Shaping a minibinder against a YbaK domain protein

Our starting design is a 67-residue minibinder that rests strands, loops and the end of a helix against its target, a YbaK/aminoacyl-tRNA synthetase-associated domain-containing protein. Every structure here, and the effect of every sequence change, is computed rather than measured.

The target sequence: MTGMMNEDLLKKYLEETGVWYRFIEKKETIHTADAAKAAGLELHRVTKNLVSKTNEGEPVLLIIPGDKRVRLKSAAKALGVRRVSLVSFEEAEKISGYPPGGTPSIGHKTRMRTVIDKSLLQYETVYCGGGSRKRLLEIRTEDIIRLNNAIVAEISK

The starting binder: MPEYIYDDKEGGYRIPAEVIPLSEEYILVIAYVAGNKLTQKVKYDDSKSLEENVKNGVEQILDNYFN

Predicted complex (target, then binder):
């Protein structure tokens, strides 16, 4: 029930923006690596979309390749803040409007300052959470950057 | 319960962790990431210390972390 509503909300957002997009249906998965396997995709083509917060409590979004881990100090530097830390799954869902394992790179309930890992720019399109654990979203990297007004930086390893 | 601190200063992670033996071959690593209790079953590598095995488990948890 909740997943179907989130899928519809994400689709509505995509239609309103007019961006090119494609959904890929898959069996239910939570982890990015399992999602990539389920969809027959290379892990580095599937993004992690990490809702985080600054030292002052401002929610921020970090977008990195699925085969990498975010470097929180590099993200802090890119944002011009002292510290960035991950948030709980529950807090992330409340902020983004999407469940863990379904978080897209765009269309979040709360607008967030966003940093995207520079390595993702080598791809014309990437795959992110499709609003539920049963779906991925393919979208142009340039549209992720434009729609989030994202900062591009090296924030993964 | 032993307490381990995974400390990756370059990455900016400081993660409390625990370990539970499962068998002669496996341990269960428990990490507390942003208030989430996350676990990873790790095949124990006898060529490494217990601490290095726990660290590898925490790194697997962090590599799979998402929200």
């Amino acid at each position: 029930m909740t997943g179907m509503m989130n899928e519809d909300l994400l689709k509505k957002y995509l239609e309103e923006t007019g961006v090119w997009y494609r959904f890929i249906e898959k069996k239910e998965t939570i982890h990015t690596a399992d999602a990539a396997k389920a969809a027959g995709l290379e892990l580095h083509r599937v993004t992690k979309n990490l809702v985080s917060k600054t030292n002052e409590g401002e929610p921020v979004l970090l977008i990195i390749p699925g085969d990498k881990r975010v470097r929180l100090k590099s993200a802090a530097k890119a944002l011009g803040v002292r510290r960035v830390s991950l948030v709980s799954f529950e807090e992330a869902e409340k902020i983004s409007g999407y469940p863990p394992g379904g978080t897209p790179s765009i269309g979040h309930k709360t607008r967030m300052r966003t940093v995207i890992d520079k390595s993702l720019l080598q791809y014309e399109t990437v795959y992110c959470g499709g609003g539920s654990r049963k779906r991925l979203l393919e979208i142009r990297t340039e549209d992720i950057i434009r729609l989030n007004n994202a900062i591009v930086a090296e924030i993964s390893k | 319960m032993p307490e381990y601190i995974y400390d990756d200063k370059e990455g900016g992670y400081r993660i409390p962790a625990e370990v539970i033996p499962l068998s002669e071959e496996y341990i269960l690593v428990i990490a507390y990431v942003a208030g989430n209790k996350l676990t990873q079953k790790v095949k124990y590598d006898d060529s490494k210390s217990l601490e290095e095995n726990v660290k590898n488990g925490v790194e697997q948890i962090l590599d799979n972390y998402f929200n």

The binder's first hairpin lies along target residues R69 to K73, with binder Y13 packed against that stretch. Binder Y6, E59, L62 and D63 also gather around target R69. Binder A34, N36, L38 and Y65 cover a second patch, target L86 to F89. At the binder's tip, F66 sits among target I30, H31, P100 and G101, while N67 reaches target L50 and V51. Each round makes replacements in the best sequence so far, which we call the working design.

We begin with E59→L, in the binder's helix, and the modelled interface deteriorates. Leucine still leans on target R69, but the backbone hydrogen bond to that arginine goes, as do its contacts with binder Y6 and Y13. Removing a negative charge may unsettle the whole group around this positive side chain. We keep E59.

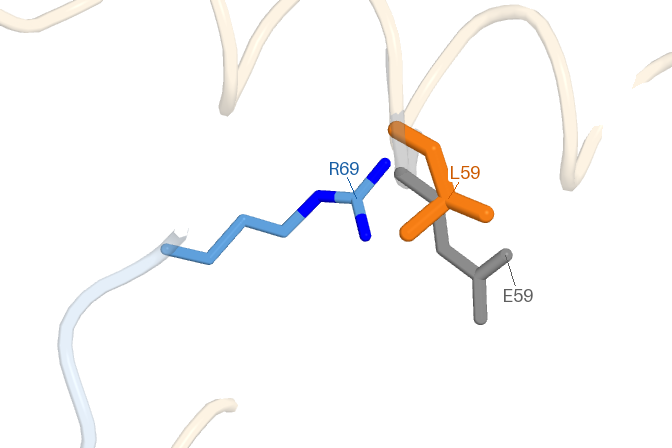
E59→L beside target R69, with the old side chain in gray, the new one in orange and the target in blue. Here and below, any dashes link polar atoms that lie close in one sampled model; only those that persist from model to model count as bonds in the text.

Next, Y6→Q, in the first strand, is computed to be strongly unfavorable. The tyrosine hydrogen-bonds to target R69, and with glutamine the binder can no longer be placed reliably. Glutamine can form hydrogen bonds too, so the ring's reach and rigidity may be what matters. Y6 stays.

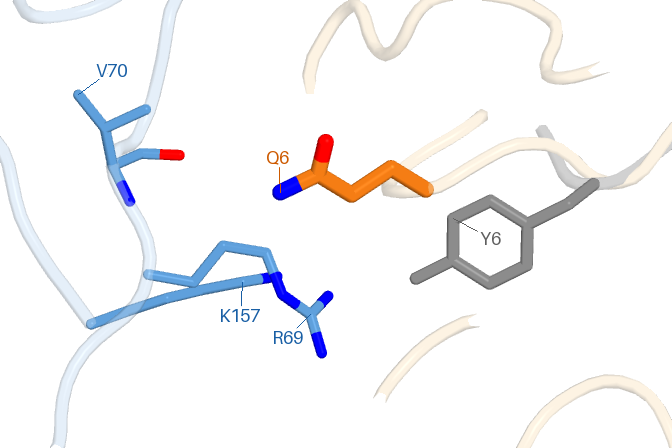
Y6→Q, laid onto the earlier design's pose, with target R69, V70 and K157.

With N36→D, in the fourth strand, the modelled interface improves. Aspartate does what asparagine does, resting against target S88 and F89 and hydrogen-bonding to the F89 backbone, although binder A34 loses its backbone bond to target S88. The shapes are nearly identical, so perhaps the charged group is a better partner for a backbone NH. D36 enters the working design.

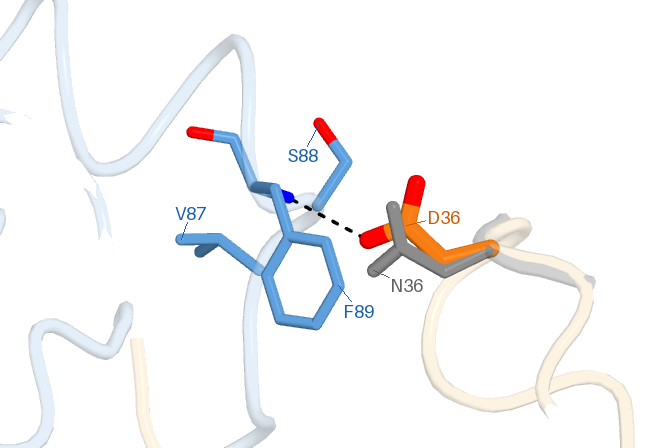
N36→D with target V87, S88 and F89.

The combination Y13→V/A34→V/L62→D underperforms badly in silico and leaves no dependable pose. In the working design, binder Y13 lies against target R69, V70 and L72 and bonds to the V70 backbone, binder A34 meets target L86 and V87, and binder L62 touches target R69. Losing a ring, crowding a loop or charging a packing position could each do harm, and we cannot separate them. None is kept.

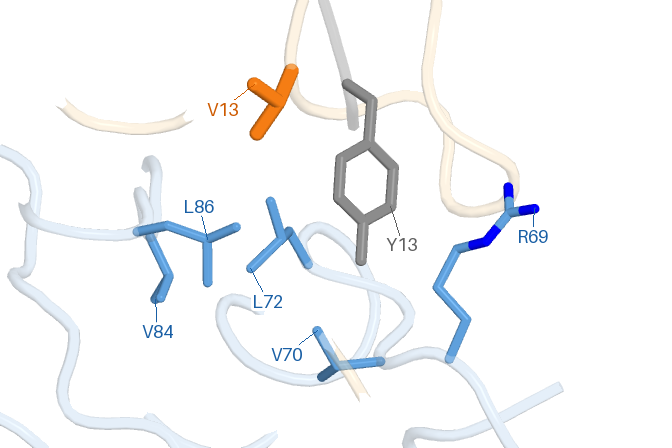
Y13→V, overlaid on the earlier pose, with target R69, V70, L72, V84 and L86.

Now G11→W, in the hairpin loop: the modelled interface deteriorates sharply. Glycine pairs its backbone with that of target L72, whereas the tryptophan variant has no trustworthy placement. A bulky ring may not fit where the two backbones approach, and we leave it out.

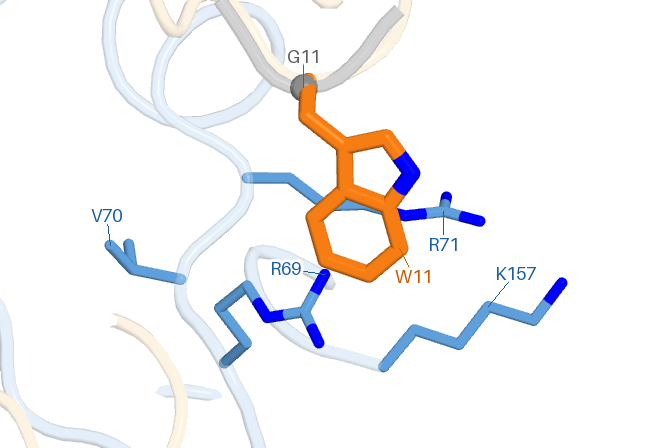
G11→W with target R69, V70, R71 and K157.

In the same loop, K9→G is computed to be highly unfavorable. Lysine makes a backbone hydrogen bond to target K73, while glycine only grazes target R71 and K157. The binder shifts, and although its D7 finds new partners, its G11 loses the bond to target L72 and its D8 the salt bridge to target K157. Extra flexibility may loosen the turn, so K9 remains.

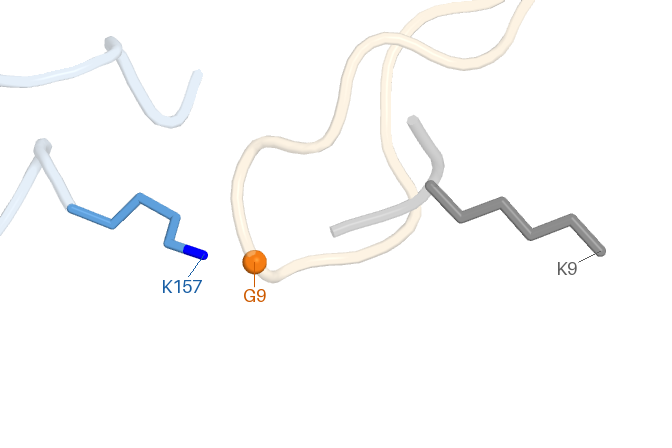
K9→G near target K157, with the old binder laid onto the new pose.

The next round, G11→E/I20→K/N67→G, outperforms the working design in silico. Binder E11 bonds backbone to backbone with target K73 as well as L72, touches target K157 and forms a salt bridge with target R71. Binder position 20, in the second strand, has no steady contact before or after. At the binder's tip, G67 gives up asparagine's contacts with target L50, V51, F89 and A92, keeps the bond to target T103 and adds a backbone bond to target G101. This round cannot divide the credit, and all three replacements go forward.

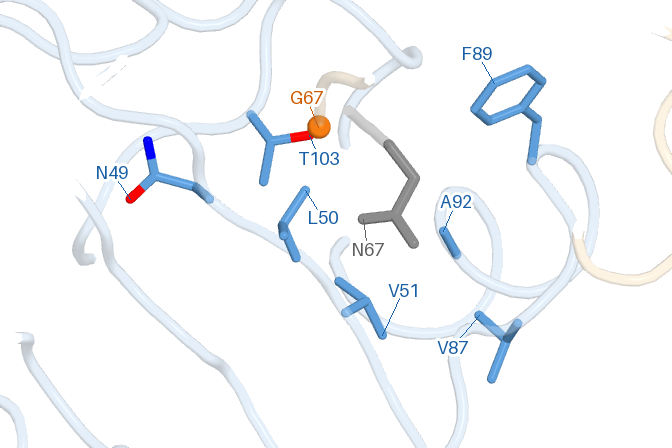
N67→G with target N49, L50, V51, V87, F89, A92 and T103.

With D36→E, the modelled interface deteriorates markedly. Glutamate still touches target S88 but loses both the packing and the backbone bond at target F89, and binder L38 comes off that ring too. The charge is unchanged, which suggests that one extra carbon carries the acid past its partner. We retain D36.

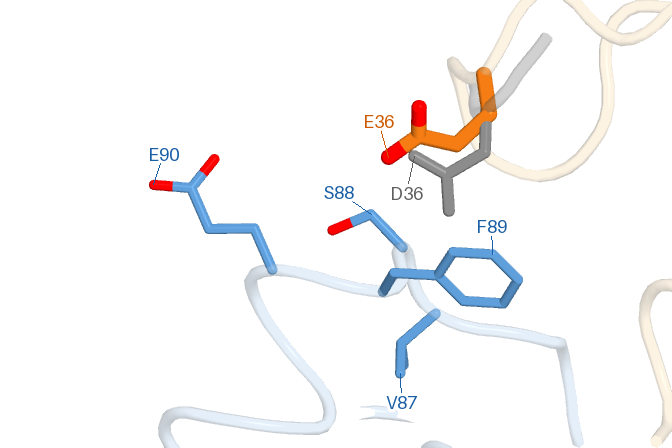
D36→E with target V87, S88, F89 and E90.

Along the same strand, L38→Y underperforms by a wide margin in silico. Tyrosine touches target F89 as leucine does, but binder D36 loses its packing there, binder A34 leaves target L86, and binder G67 loses its bond to target G101. The larger side chain plausibly pushes its neighbors out of place. Leucine stays.

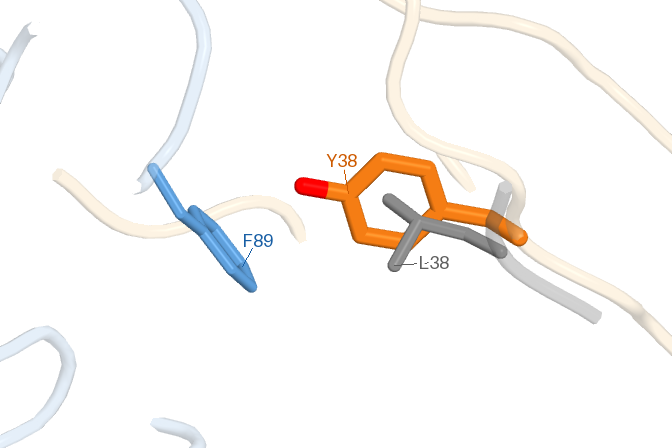
L38→Y beside target F89.

I27→V, in the third strand, is computed to be favorable. Neither side chain makes steady contact with the target, so the contacts do not explain the gain, though trimming one carbon might adjust the binder's own packing. V27 joins the working design.

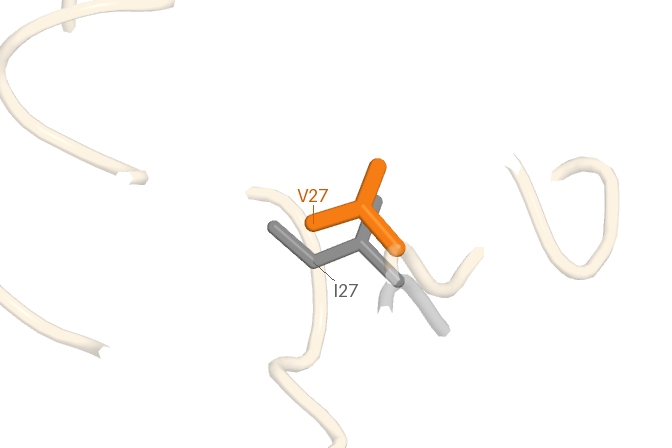
I27→V, with no target residue close enough to be drawn.

Under E3→Y/K9→D/D36→A, the modelled interface deteriorates severely, and no reliable pose emerges. Binder E3, in the first strand, has no steady target contact to lose. Alanine cannot make aspartate's side-chain bond to target F89, and the charge at binder position 9 is reversed beside target K73. Either could contribute, but neither is isolated, and we discard the set.

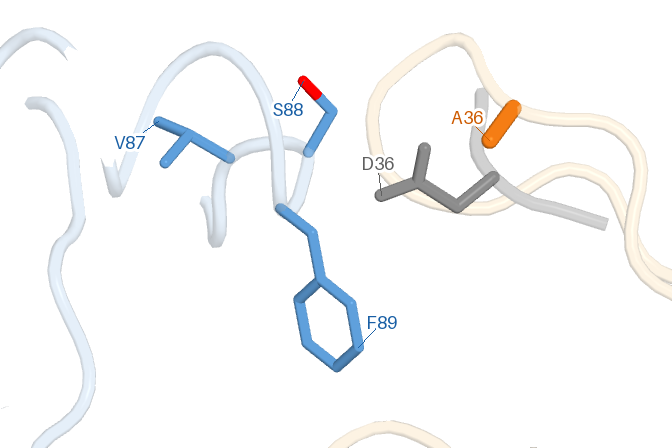
D36→A with target V87, S88 and F89.

E11→G, which restores the starting residue, underperforms in silico. In the current working design, binder E11 has its salt bridge with target K157 and backbone bonds to target L72 and K73. Glycine keeps only the L72 bond. This indicates that glutamate contributes in its own right, probably by suiting this positively charged patch, and we keep it.

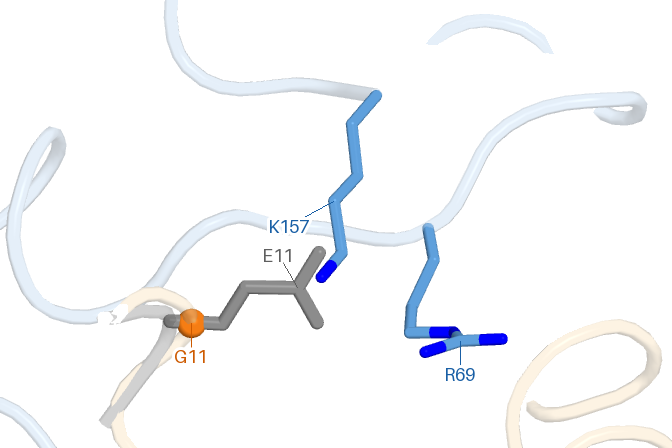
E11→G with target R69 and K157.

Back in the helix, E59→D is computed to be unfavorable. Glutamate at this point simply rests against target R69, whereas aspartate makes a salt bridge and a backbone hydrogen bond to it. That looks like a gain, so the contacts do not account for the result. E59 stays, preferred over both leucine and the shorter acid.

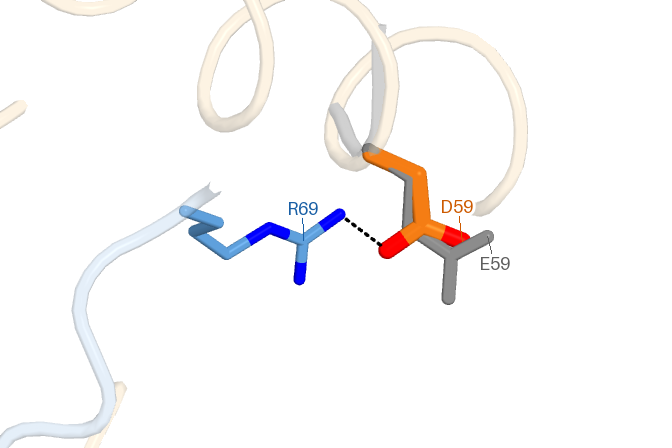
E59→D beside target R69.

R14→H, in the second strand, leaves the modelled interface essentially unchanged. Neither residue engages the target steadily, which fits a position tolerant of a different size and charge. With nothing gained, the working design keeps R14.

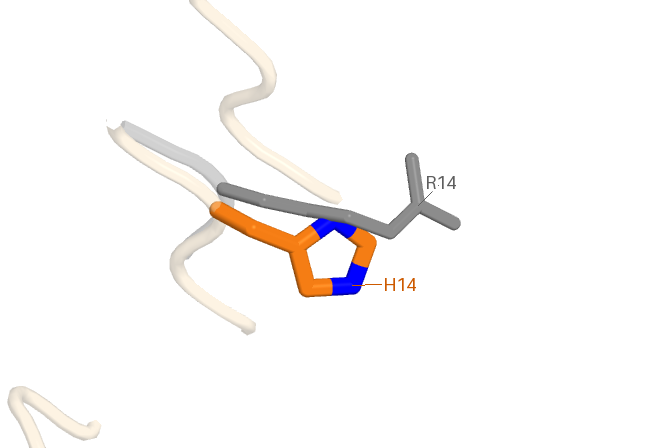
R14→H, with no target residue near enough to show.

The set D8→E/D63→S/Y65→F underperforms heavily in silico. Binder position 8 now has no lasting contact with either acid. Binder S63 keeps the backbone bond to target K48 but loses the salt bridge to target R69, and binder F65 holds target L86 and F89 while letting go of L50. The missing charge pair is a reasonable suspect, as is the missing hydroxyl. We take none of the three.

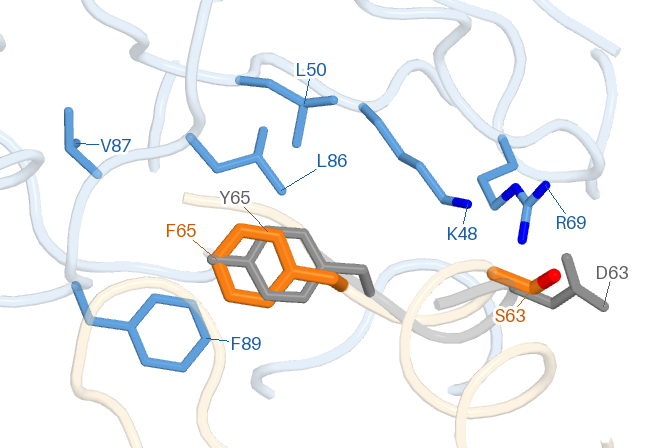
Y65→F and D63→S with target K48, L50, R69, L86, V87 and F89.

K9→D/D36→Q/G67→I is computed to be very unfavorable. Binder D9 preserves the backbone bond to target K73. Binder Q36 still bonds to the backbone of target F89, but neither it nor binder L38 packs against that residue. Binder I67 trades the bonds to target G101 and T103 for contact with target F89 and P100. Longer side chains may be disturbing the fit around F89 from two directions, and the working design stands.

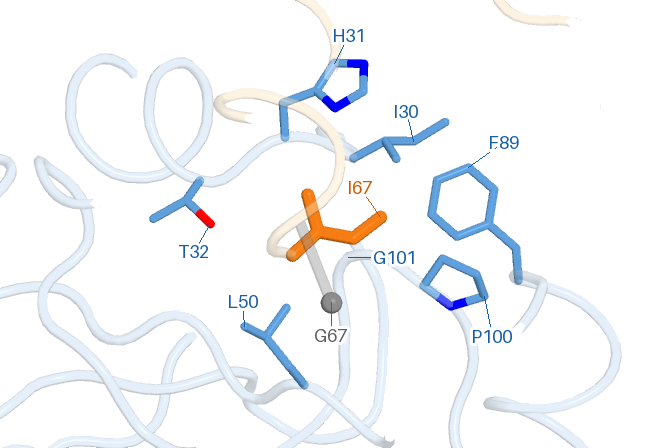
G67→I with target I30, H31, T32, L50, F89, P100 and G101.

With K9→Y/G12→W/N64→L, the modelled interface deteriorates greatly. Binder Y9 lies against target K157 instead of bonding to target K73, and binder W12 loses glycine's faint touch on target L72 and K73. In the helix, L64 meets target H31 just as asparagine does. The binder moves, and its E11 loses both backbone bonds, which suggests that the hairpin cannot house the new rings in its old position. All three are dropped.

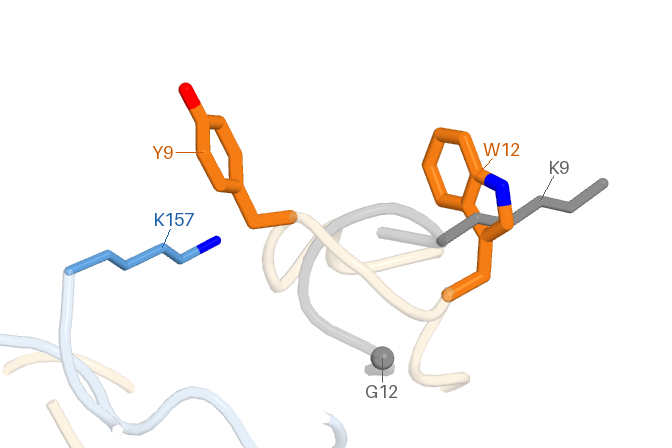
G12→W and K9→Y near target K157, with the old binder laid onto the new pose.

E11→P underperforms drastically in silico, and the binder has no dependable placement. Proline lacks both the backbone NH and the charge of glutamate, and it constrains the turn. It probably cannot sustain the pairing with target L72 and K73, and it offers no salt bridge to target K157. E11 stays.

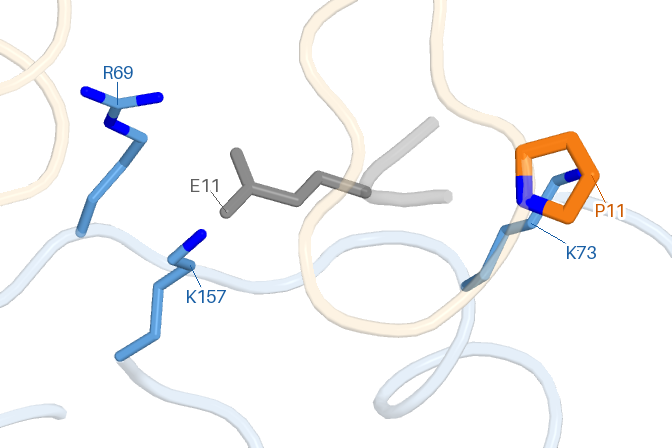
E11→P, set onto the earlier design's pose, with target R69, K73 and K157.

The best design overall therefore carries G11→E/I20→K/I27→V/N36→D/N67→G. It far outperforms the start in silico, and its interface is predicted with confidence.

Its sequence: MPEYIYDDKEEGYRIPAEVKPLSEEYVLVIAYVAGDKLTQKVKYDDSKSLEENVKNGVEQILDNYFG

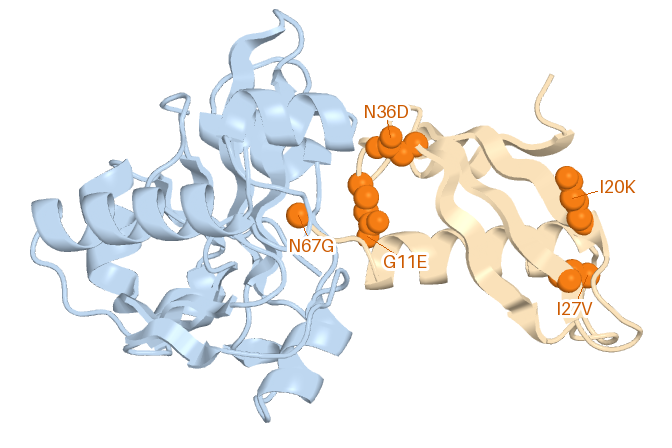
The whole final complex, with the target in pale blue, the binder in pale orange and side chains that differ from the start as orange spheres.

So what does this target want? Along its basic stretch from R69 to K73, with K157 nearby, the predictions favor a hairpin that pairs backbone to backbone and brings negative charge. In the binder, that means glutamate at 11, lysine kept at 9, and E10 placed to meet target R71. Around target R69, they favor binder tyrosine at 6 and glutamate at 59. Binder Y13, L62 and D63 complete that cluster, although they are only ever replaced alongside other residues.

At target S88 and F89, the predictions favor a close fit, with a short acid at binder position 36 and leucine at 38. The binder's tail lays Y65 and F66 on largely hydrophobic surface and ends in a glycine that bonds through its backbone, though none of these is tested alone. Away from the interface, valine is favored at binder position 27. The things to avoid in the binder, by these predictions, are tryptophan or proline at 11, glycine at 9, a longer side chain at 36, a bulky ring at 38, and replacements that thin out the group around target R69.